# Designing a minibinder for a bacterial YbaK domain protein

The starting design was a 91-residue helical minibinder, modelled against a bacterial YbaK/aminoacyl-tRNA synthetase-associated domain-containing protein. All structures and binding effects here were computed, and none is an experimental finding.

Target: MTAIPERDPSEQANPFERRDALVWRRLMEARRQKAVLAREASGGANDGVVMSRAVAVTRLLDLISTSHIDFETRSHPEPRHARHLASIWEVGLSATVRTTLMSMDGRPVLVAVPADRKIDALGVRARTGTSTISVLRGDRGVGRVGWEGMEGQPGALPCVPEMFGASLLIDPELTDAGPIVVGLGDGQSLRCDGLQFAEALGATVIRCVGRTRLLSQGGMVDDPPH

Starting design: NDDDDDDDDEYRELEKIGKIQKIMLDLVSLFERLMGAENLEEYRRLLRKIRRGMRKLERYRDLIGEYEEFEEAFRLLKRKLRRAEREARRR

Backbone model:
């Protein structure tokens, strides 16, 4: 047997070269994965059944009721954003759901966070193993009934996944909050236990927020228009 | 509507994150094409496209700097461009 020294140990790649190789590999894999997913999803990012808000809400409430979850609904003027919903129910922003529609590798996903939080999109991408994440707009390749015309109202969407053909991610601050308040659209809203809500809807409970919390009186106040 | 300013700012940031990701992946594709260039003219043409992509990323430099993942990718892409430019000058 001939044992030939392959190289001097001092010639190993330095830490900067190894980091660059790892970063490059991640970018190459993300590009490859995006291309594969785009081909497989040739039928569109939202291949679920288009469902009116009224039908989707009826199905959601039926599901909650048959799951023996205590809940209360209210009717009111449609709130323009989550803080108005919190005011209607006289509850804190940390127990009020703010909902954003996102694309994760081309699939629609609702992301539910407390109303006093901002979404940590890259953290969500990393924790879900997603290659790309972006916000969905109603005017870009998605003409589904039920969310058309909600452009410009991010974070105020109904938390009704079937309405959008979407899966649901929910932040553990909501599932740990006890009762939460959820917008259903068309001037309707719901109050029920956050964990039971997530379990009934088959939501994925995963950290969706960063470390920053918006203060109700300091950095968060947007006065209503007169 | 002034009472929507914080939500509008987050929405714009989420849009920028998506744009940064797309530009970075487009640059990966351009670098791969650069490695397979058959002649110097094609090599220089692809370099011009890569420079344009890097200038687009520079518009988002502040946001890129807020995320370690973006910062690492941005610095890597800049180093690759500098290396490729040196290679073009040698020919």
């Amino acid at each position: 047997m001939t044992a030939i020294p392959e190289r001097d140990p001092s010639e190993q790649a330095n830490p900067f070269e190894r980091r660059d190789a790892l970063v490059w590999r991640r970018l190459m894999e993300a590009r490859r994965q995006k291309a594969v997913l785009a081909r497989e999803a040739s039928g569109g990012a939202n291949d679920g059944v288009v469902m009116s808000r009224a039908v989707a809400v009826t199905r959601l409430l039926d599901l909650i009721s048959t799951s023996h979850i205590d809940f209360e609904t209210r009717s009111h003027p449609e709130p323009r954003h989550a803080r108005h919903l919190a005011s209607i129910w006289e509850v804190g922003l940390s127990a009020t759901v703010r909902t954003t529609l996102m694309s994760m590798d081309g699939r629609p996903v609702l992301v539910a966070v407390p109303a006093d939080r901002k979404i940590d999109a890259l953290g969500v991408r990393a924790r879900t193993g997603t290659s790309t994440i972006s916000v969905l707009r109603g005017d870009r390749g998605v003409g589904r009934v039920g969310w058309e015309g909600m452009e410009g109202q991010p974070g105020a969407l109904p938390c009704v996944p079937e309405m959008f053909g979407a899966s649901l991610l929910i932040d553990p601050e909501l599932t740990d909050a006890g009762p939460i308040v959820v917008g259903l659209g068309d001037g309707q809203s719901l109050r029920c236990d956050g964990l039971q809500f997530a379990e009934a809807l088959g939501a994925t409970v995963i950290r969706c927020v960063g470390r920053t919390r918006l203060l109700s009186q300091g950095g968060m106040v947007d006065d209503p228009p007169h | 509507n002034d009472d929507d300013d914080d939500d509008d700012d987050e929405y714009r940031e989420l849009e920028k994150i998506g744009k940064i990701q797309k530009i970075m992946l487009d640059l990966v594709s351009l670098f791969e094409r650069l490695m397979g260039a058959e002649n110097l003219e094609e090599y220089r043409r692809l370099l011009r496209k890569i420079r344009r992509g890097m200038r687009k990323l520079e518009r988002y430099r502040d946001l890129i700097g807020e995320y370690e993942e973006f910062e690492e990718a941005f610095r890597l892409l800049k180093r690759k461009l500098r290396r490729a430019e040196r290679e073009a000058r040698r020919r």

The binder's first helix ran along the target. Near its beginning, E10 and E15 paired with target R98 and R137, while Y11 and L14 rested on target V135. Farther along, L25, V28 and F31 met the target helix bearing W24, L27 and M28. The binder's third helix lay against that same helix, and its acidic N-terminus reached target H81 and R83.

## 1. K19E

With K19E, the binder was predicted to hold the target about as well as the starting design did. Neither residue at this first-helix position made a steady target contact, which probably explains why reversing the charge mattered little. The start remained the running best.

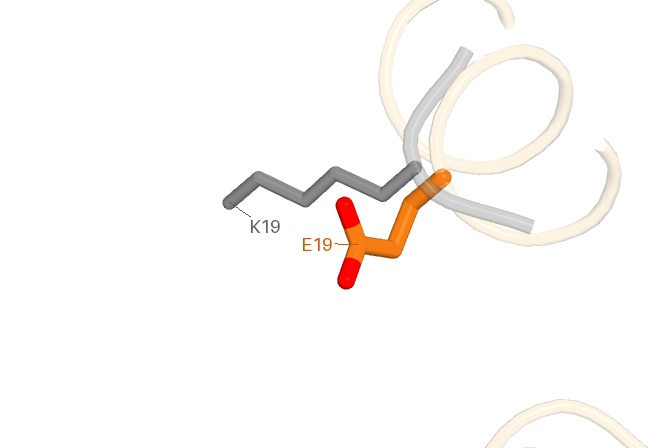
K19E, with no target residue near enough to draw; close-ups show old side chains in gray, new ones in orange and target residues in blue. In every panel, a dashed line is a polar contact in that particular model; the text follows the consensus of the predictions, so the two can differ.

## 2. D3H and D6R

Versus the running best, the D3H and D6R variant was probably an equally good binder. In the N-terminal loop, H3 lost a backbone hydrogen bond to target R83. Position 6, previously without a steady contact, now touched target L214 and hydrogen-bonded to the L215 backbone, but brought positive charge near R83. Gains and losses may have cancelled, and neither change was kept.

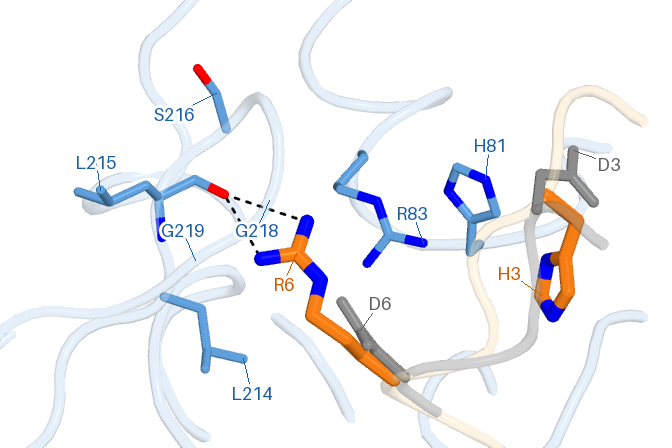
D3H and D6R near target H81, R83, L214 and L215.

## 3. E10D and L25F

Checked in silico, E10D with L25F looked like a downgrade. The shorter D10 kept the salt bridge to target R98, but lost contact with K118 and a hydrogen bond to the I119 backbone. The bulkier F25 still met target A30 and R31 but no longer L27. Either first-helix change could have been responsible, and both were discarded.

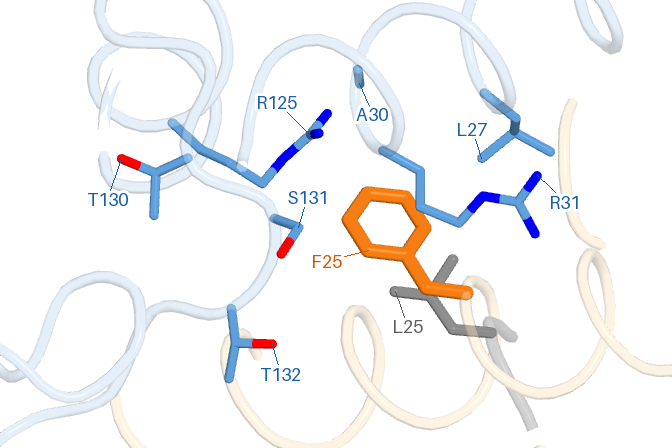
L25F beside target L27, A30 and R31.

## 4. L14I

After L14I, binding held steady in the model. Isoleucine kept leucine's contacts with target M102 and V135 and added I119, A121 and S134. Elsewhere, binder Y11 gained hydrogen bonds while Q21 lost its bond to the target I133 backbone. This largely nonpolar patch seemed to accept either shape, and leucine stayed.

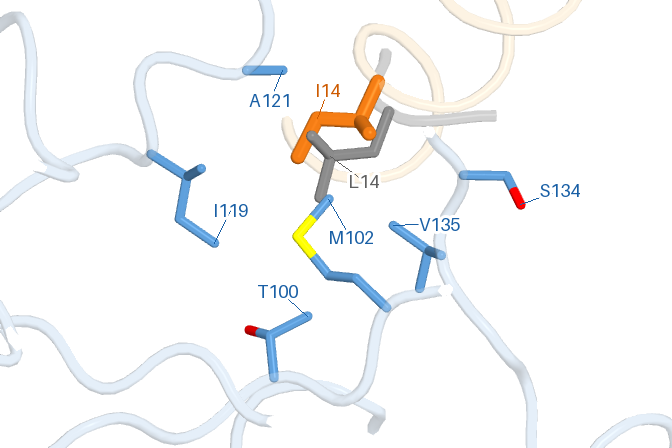
L14I among target M102, I119, A121, S134 and V135.

## 5. D2R

Predicted affinity after D2R was essentially unchanged. The aspartate had no steady partner, and the arginine only grazed target G218. Charge at this loose end appeared to matter little, and the change was dropped.

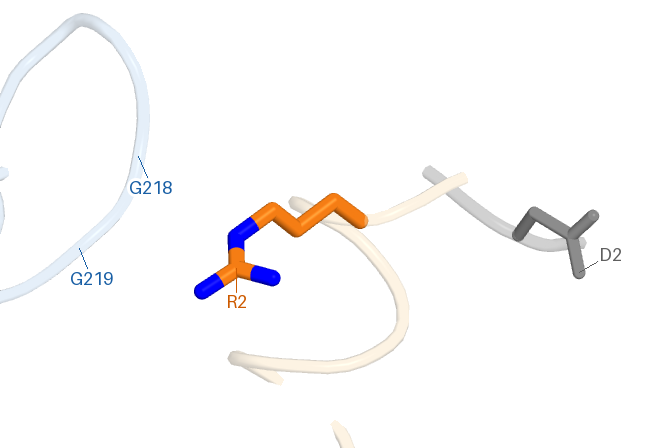
D2R near target G218 and G219, with the old binder overlaid on the new pose.

## 6. G18L

With G18L, the modelled complex seemed more loosely bound. This first-helix glycine had only brushed target I133 and S134. Leucine pressed against A121 and I133, but the pose shifted: binder Q21 lost its hydrogen bond to I133, and binder V28 lost contact with target M28. The larger side chain probably lacked room, a cost that new polar contacts near the binder's N-terminus did not offset. Glycine was retained.

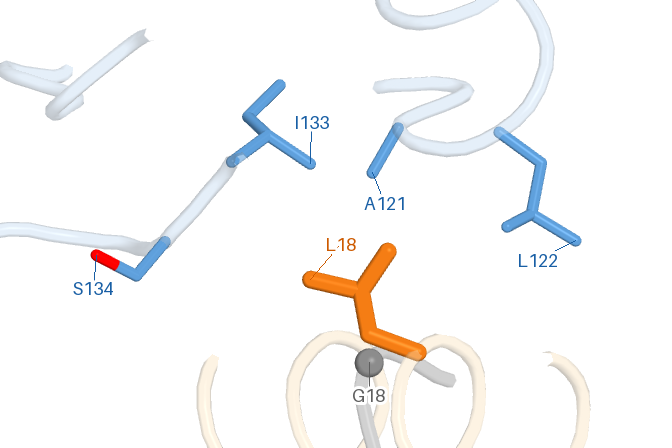
G18L against target A121, L122, I133 and S134.

## 7. D2S and S29T

Carrying D2S and S29T, the binder was expected to bind much like the running best. Position 2 again had no steady partner. In the first helix, T29 hydrogen-bonded to target R31, which serine had scarcely reached. Exposed hydrogen bonds compete with water, so this one may have been worth little. Neither change was kept.

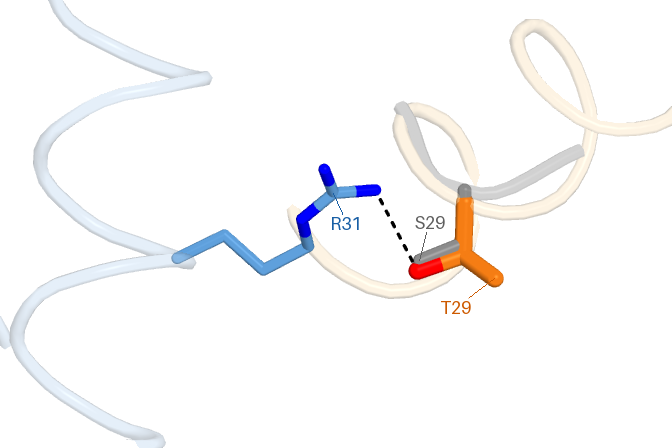
S29T beside target R31.

## 8. E10K

Versus the running best, the E10K variant was probably the weaker binder. Lysine replaced the salt bridge to target R98 with a meeting of like charges, and lost the K118 contact and the I119 backbone hydrogen bond. Together with candidate 3, this suggested that the site wanted both glutamate's charge and its reach. E10 stayed.

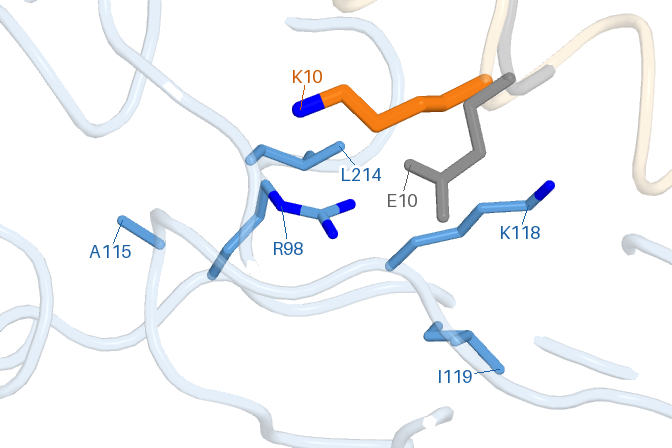
E10K near target R98, K118 and I119.

## 9. D4T

In silico, D4T looked like a wash. The loop aspartate had rested on target H81 and hydrogen-bonded to it, whereas threonine hardly reached it. That contact seemed dispensable, although a new salt bridge from binder E72 to target R26 may have compensated. The running best stood.

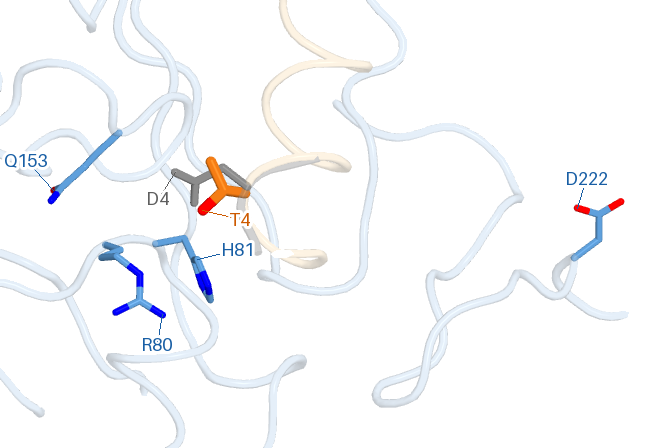
D4T near target R80 and H81.

## 10. K22E

After K22E, binding rose in the model. Both residues at this first-helix position only grazed target K34, so direct contacts did not explain the gain. Removing a positive charge near K34 may have eased repulsion, and binder D4 also gained a salt bridge to target R80. This candidate became the running best.

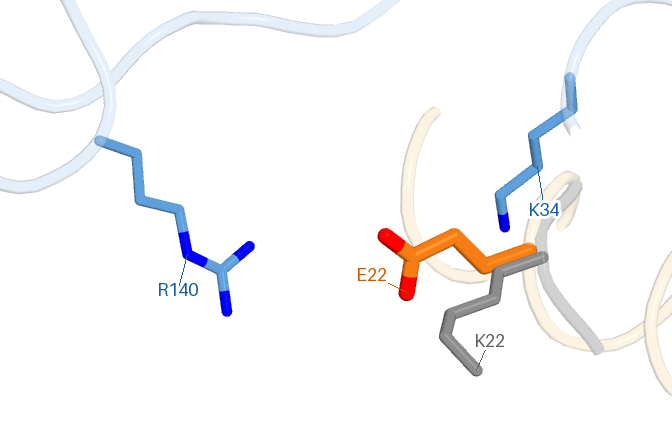
K22E near target K34 and R140.

## 11. D7E

Computed affinity after D7E was about the same. Aspartate had only skimmed target H81 and R98. The longer glutamate touched both, formed a salt bridge with R83 and hydrogen-bonded to the A82 and R83 backbone. However, binder L14 lost target M102 and binder Q21 lost target T132, perhaps cancelling the benefit. The change was not kept.

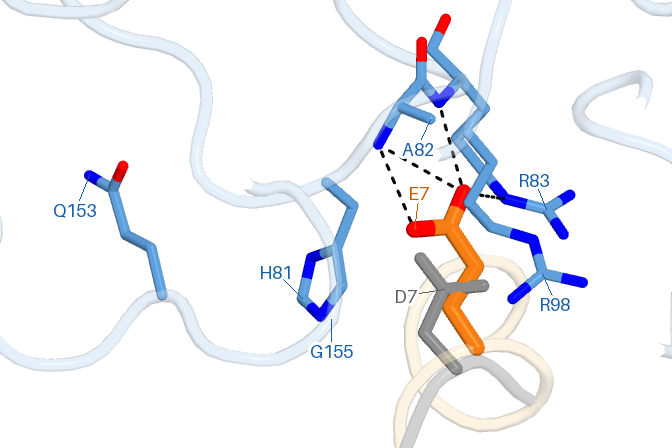
D7E among target H81, A82, R83 and R98.

## 12. V28M and R79K

With V28M and R79K, the predicted complex seemed far more loosely bound. The binder's new methionine kept valine's contacts with target W24, L27 and M28 and also touched R31. In the third helix, K79 kept the salt bridge to target D20 but lost arginine's contact with F16. These modest differences did not explain so large a drop. Methionine may have crowded the helices, but neither change was tested alone, and both were discarded.

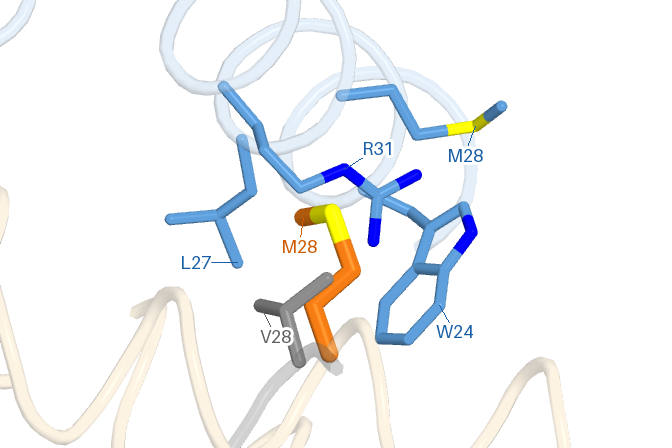
V28M against target W24, L27, M28 and R31.

## 13. I17V and E22Y

With I17V and E22Y, the binder was predicted to match the running best. The smaller V17 still rested on target L122, and Y22 lay against target K34. That a neutral tyrosine could stand in for glutamate hinted that losing lysine had mattered most in candidate 10, though the paired change left this uncertain. I17 and E22 stayed.

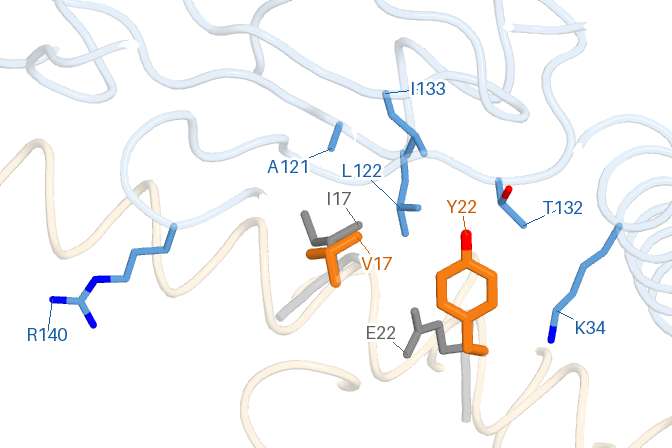
I17V and E22Y near target L122 and K34.

## 14. D6P and R91M

Versus the running best, the D6P and R91M variant was probably the stronger binder. D6 had only brushed target R83 and G218, whereas proline nestled against R83 and L214, and binder D7 gained a salt bridge to target R98. Proline suits the start of a helix and, unlike the earlier arginine, brought no like charge to R83. C-terminal position 91 had no steady contact before or after, making proline the likelier contributor, though it was not isolated. Both changes entered the running best.

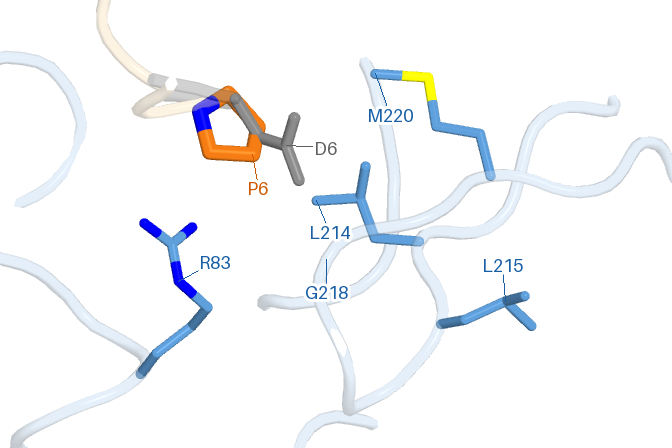
D6P beside target R83 and L214.

## 15. Q21P

Checked in silico, Q21P looked like a downgrade. Glutamine had lain against target T132 and I133 and hydrogen-bonded to the I133 backbone, while proline made no steady contact. In mid-helix, proline also breaks backbone hydrogen bonding, which may explain why binder Y11 slipped off target V135 and R137. The change was dropped.

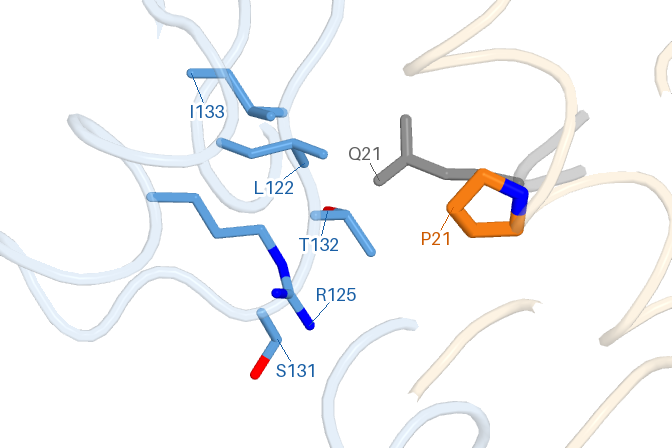
Q21P near target T132 and I133.

## What the predictions favor

The best design overall was candidate 14, carrying D6P, K22E and R91M. It was predicted to bind better than the start, with a confidently modelled interface.

Final design: NDDDDPDDDEYRELEKIGKIQEIMLDLVSLFERLMGAENLEEYRRLLRKIRRGMRKLERYRDLIGEYEEFEEAFRLLKRKLRRAEREARRM

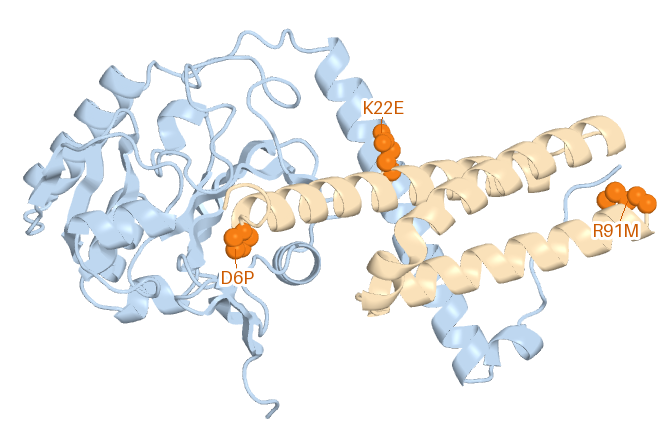
The final complex, with the target in pale blue, the binder in pale orange and side chains differing from the start as orange spheres.

The predictions favored acidic side chains facing this target's basic surface, most clearly glutamate at binder position 10, beside target R98. Binder D7, E13, E15, E32, E69 and E72 also formed salt bridges in the final model. Position 22 did better without lysine, and proline appeared to suit position 6.

Nonpolar contact came from binder Y11 and L14 on target V135, I17 on target L122, and L25, V28, F31, A73 and L76 along the target's W24 helix. Positions 14 and 17 tolerated similar aliphatic residues. The models favored keeping glycine at 18 and glutamine at 21, whereas the tested changes at 2, 4 and 19 mattered little.

The predictions argued against positive charge at binder position 10, bulk at 18 and proline at 21. They also disfavored E10D with L25F and, most strongly, V28M with R79K, although the blame within each pair remained unresolved.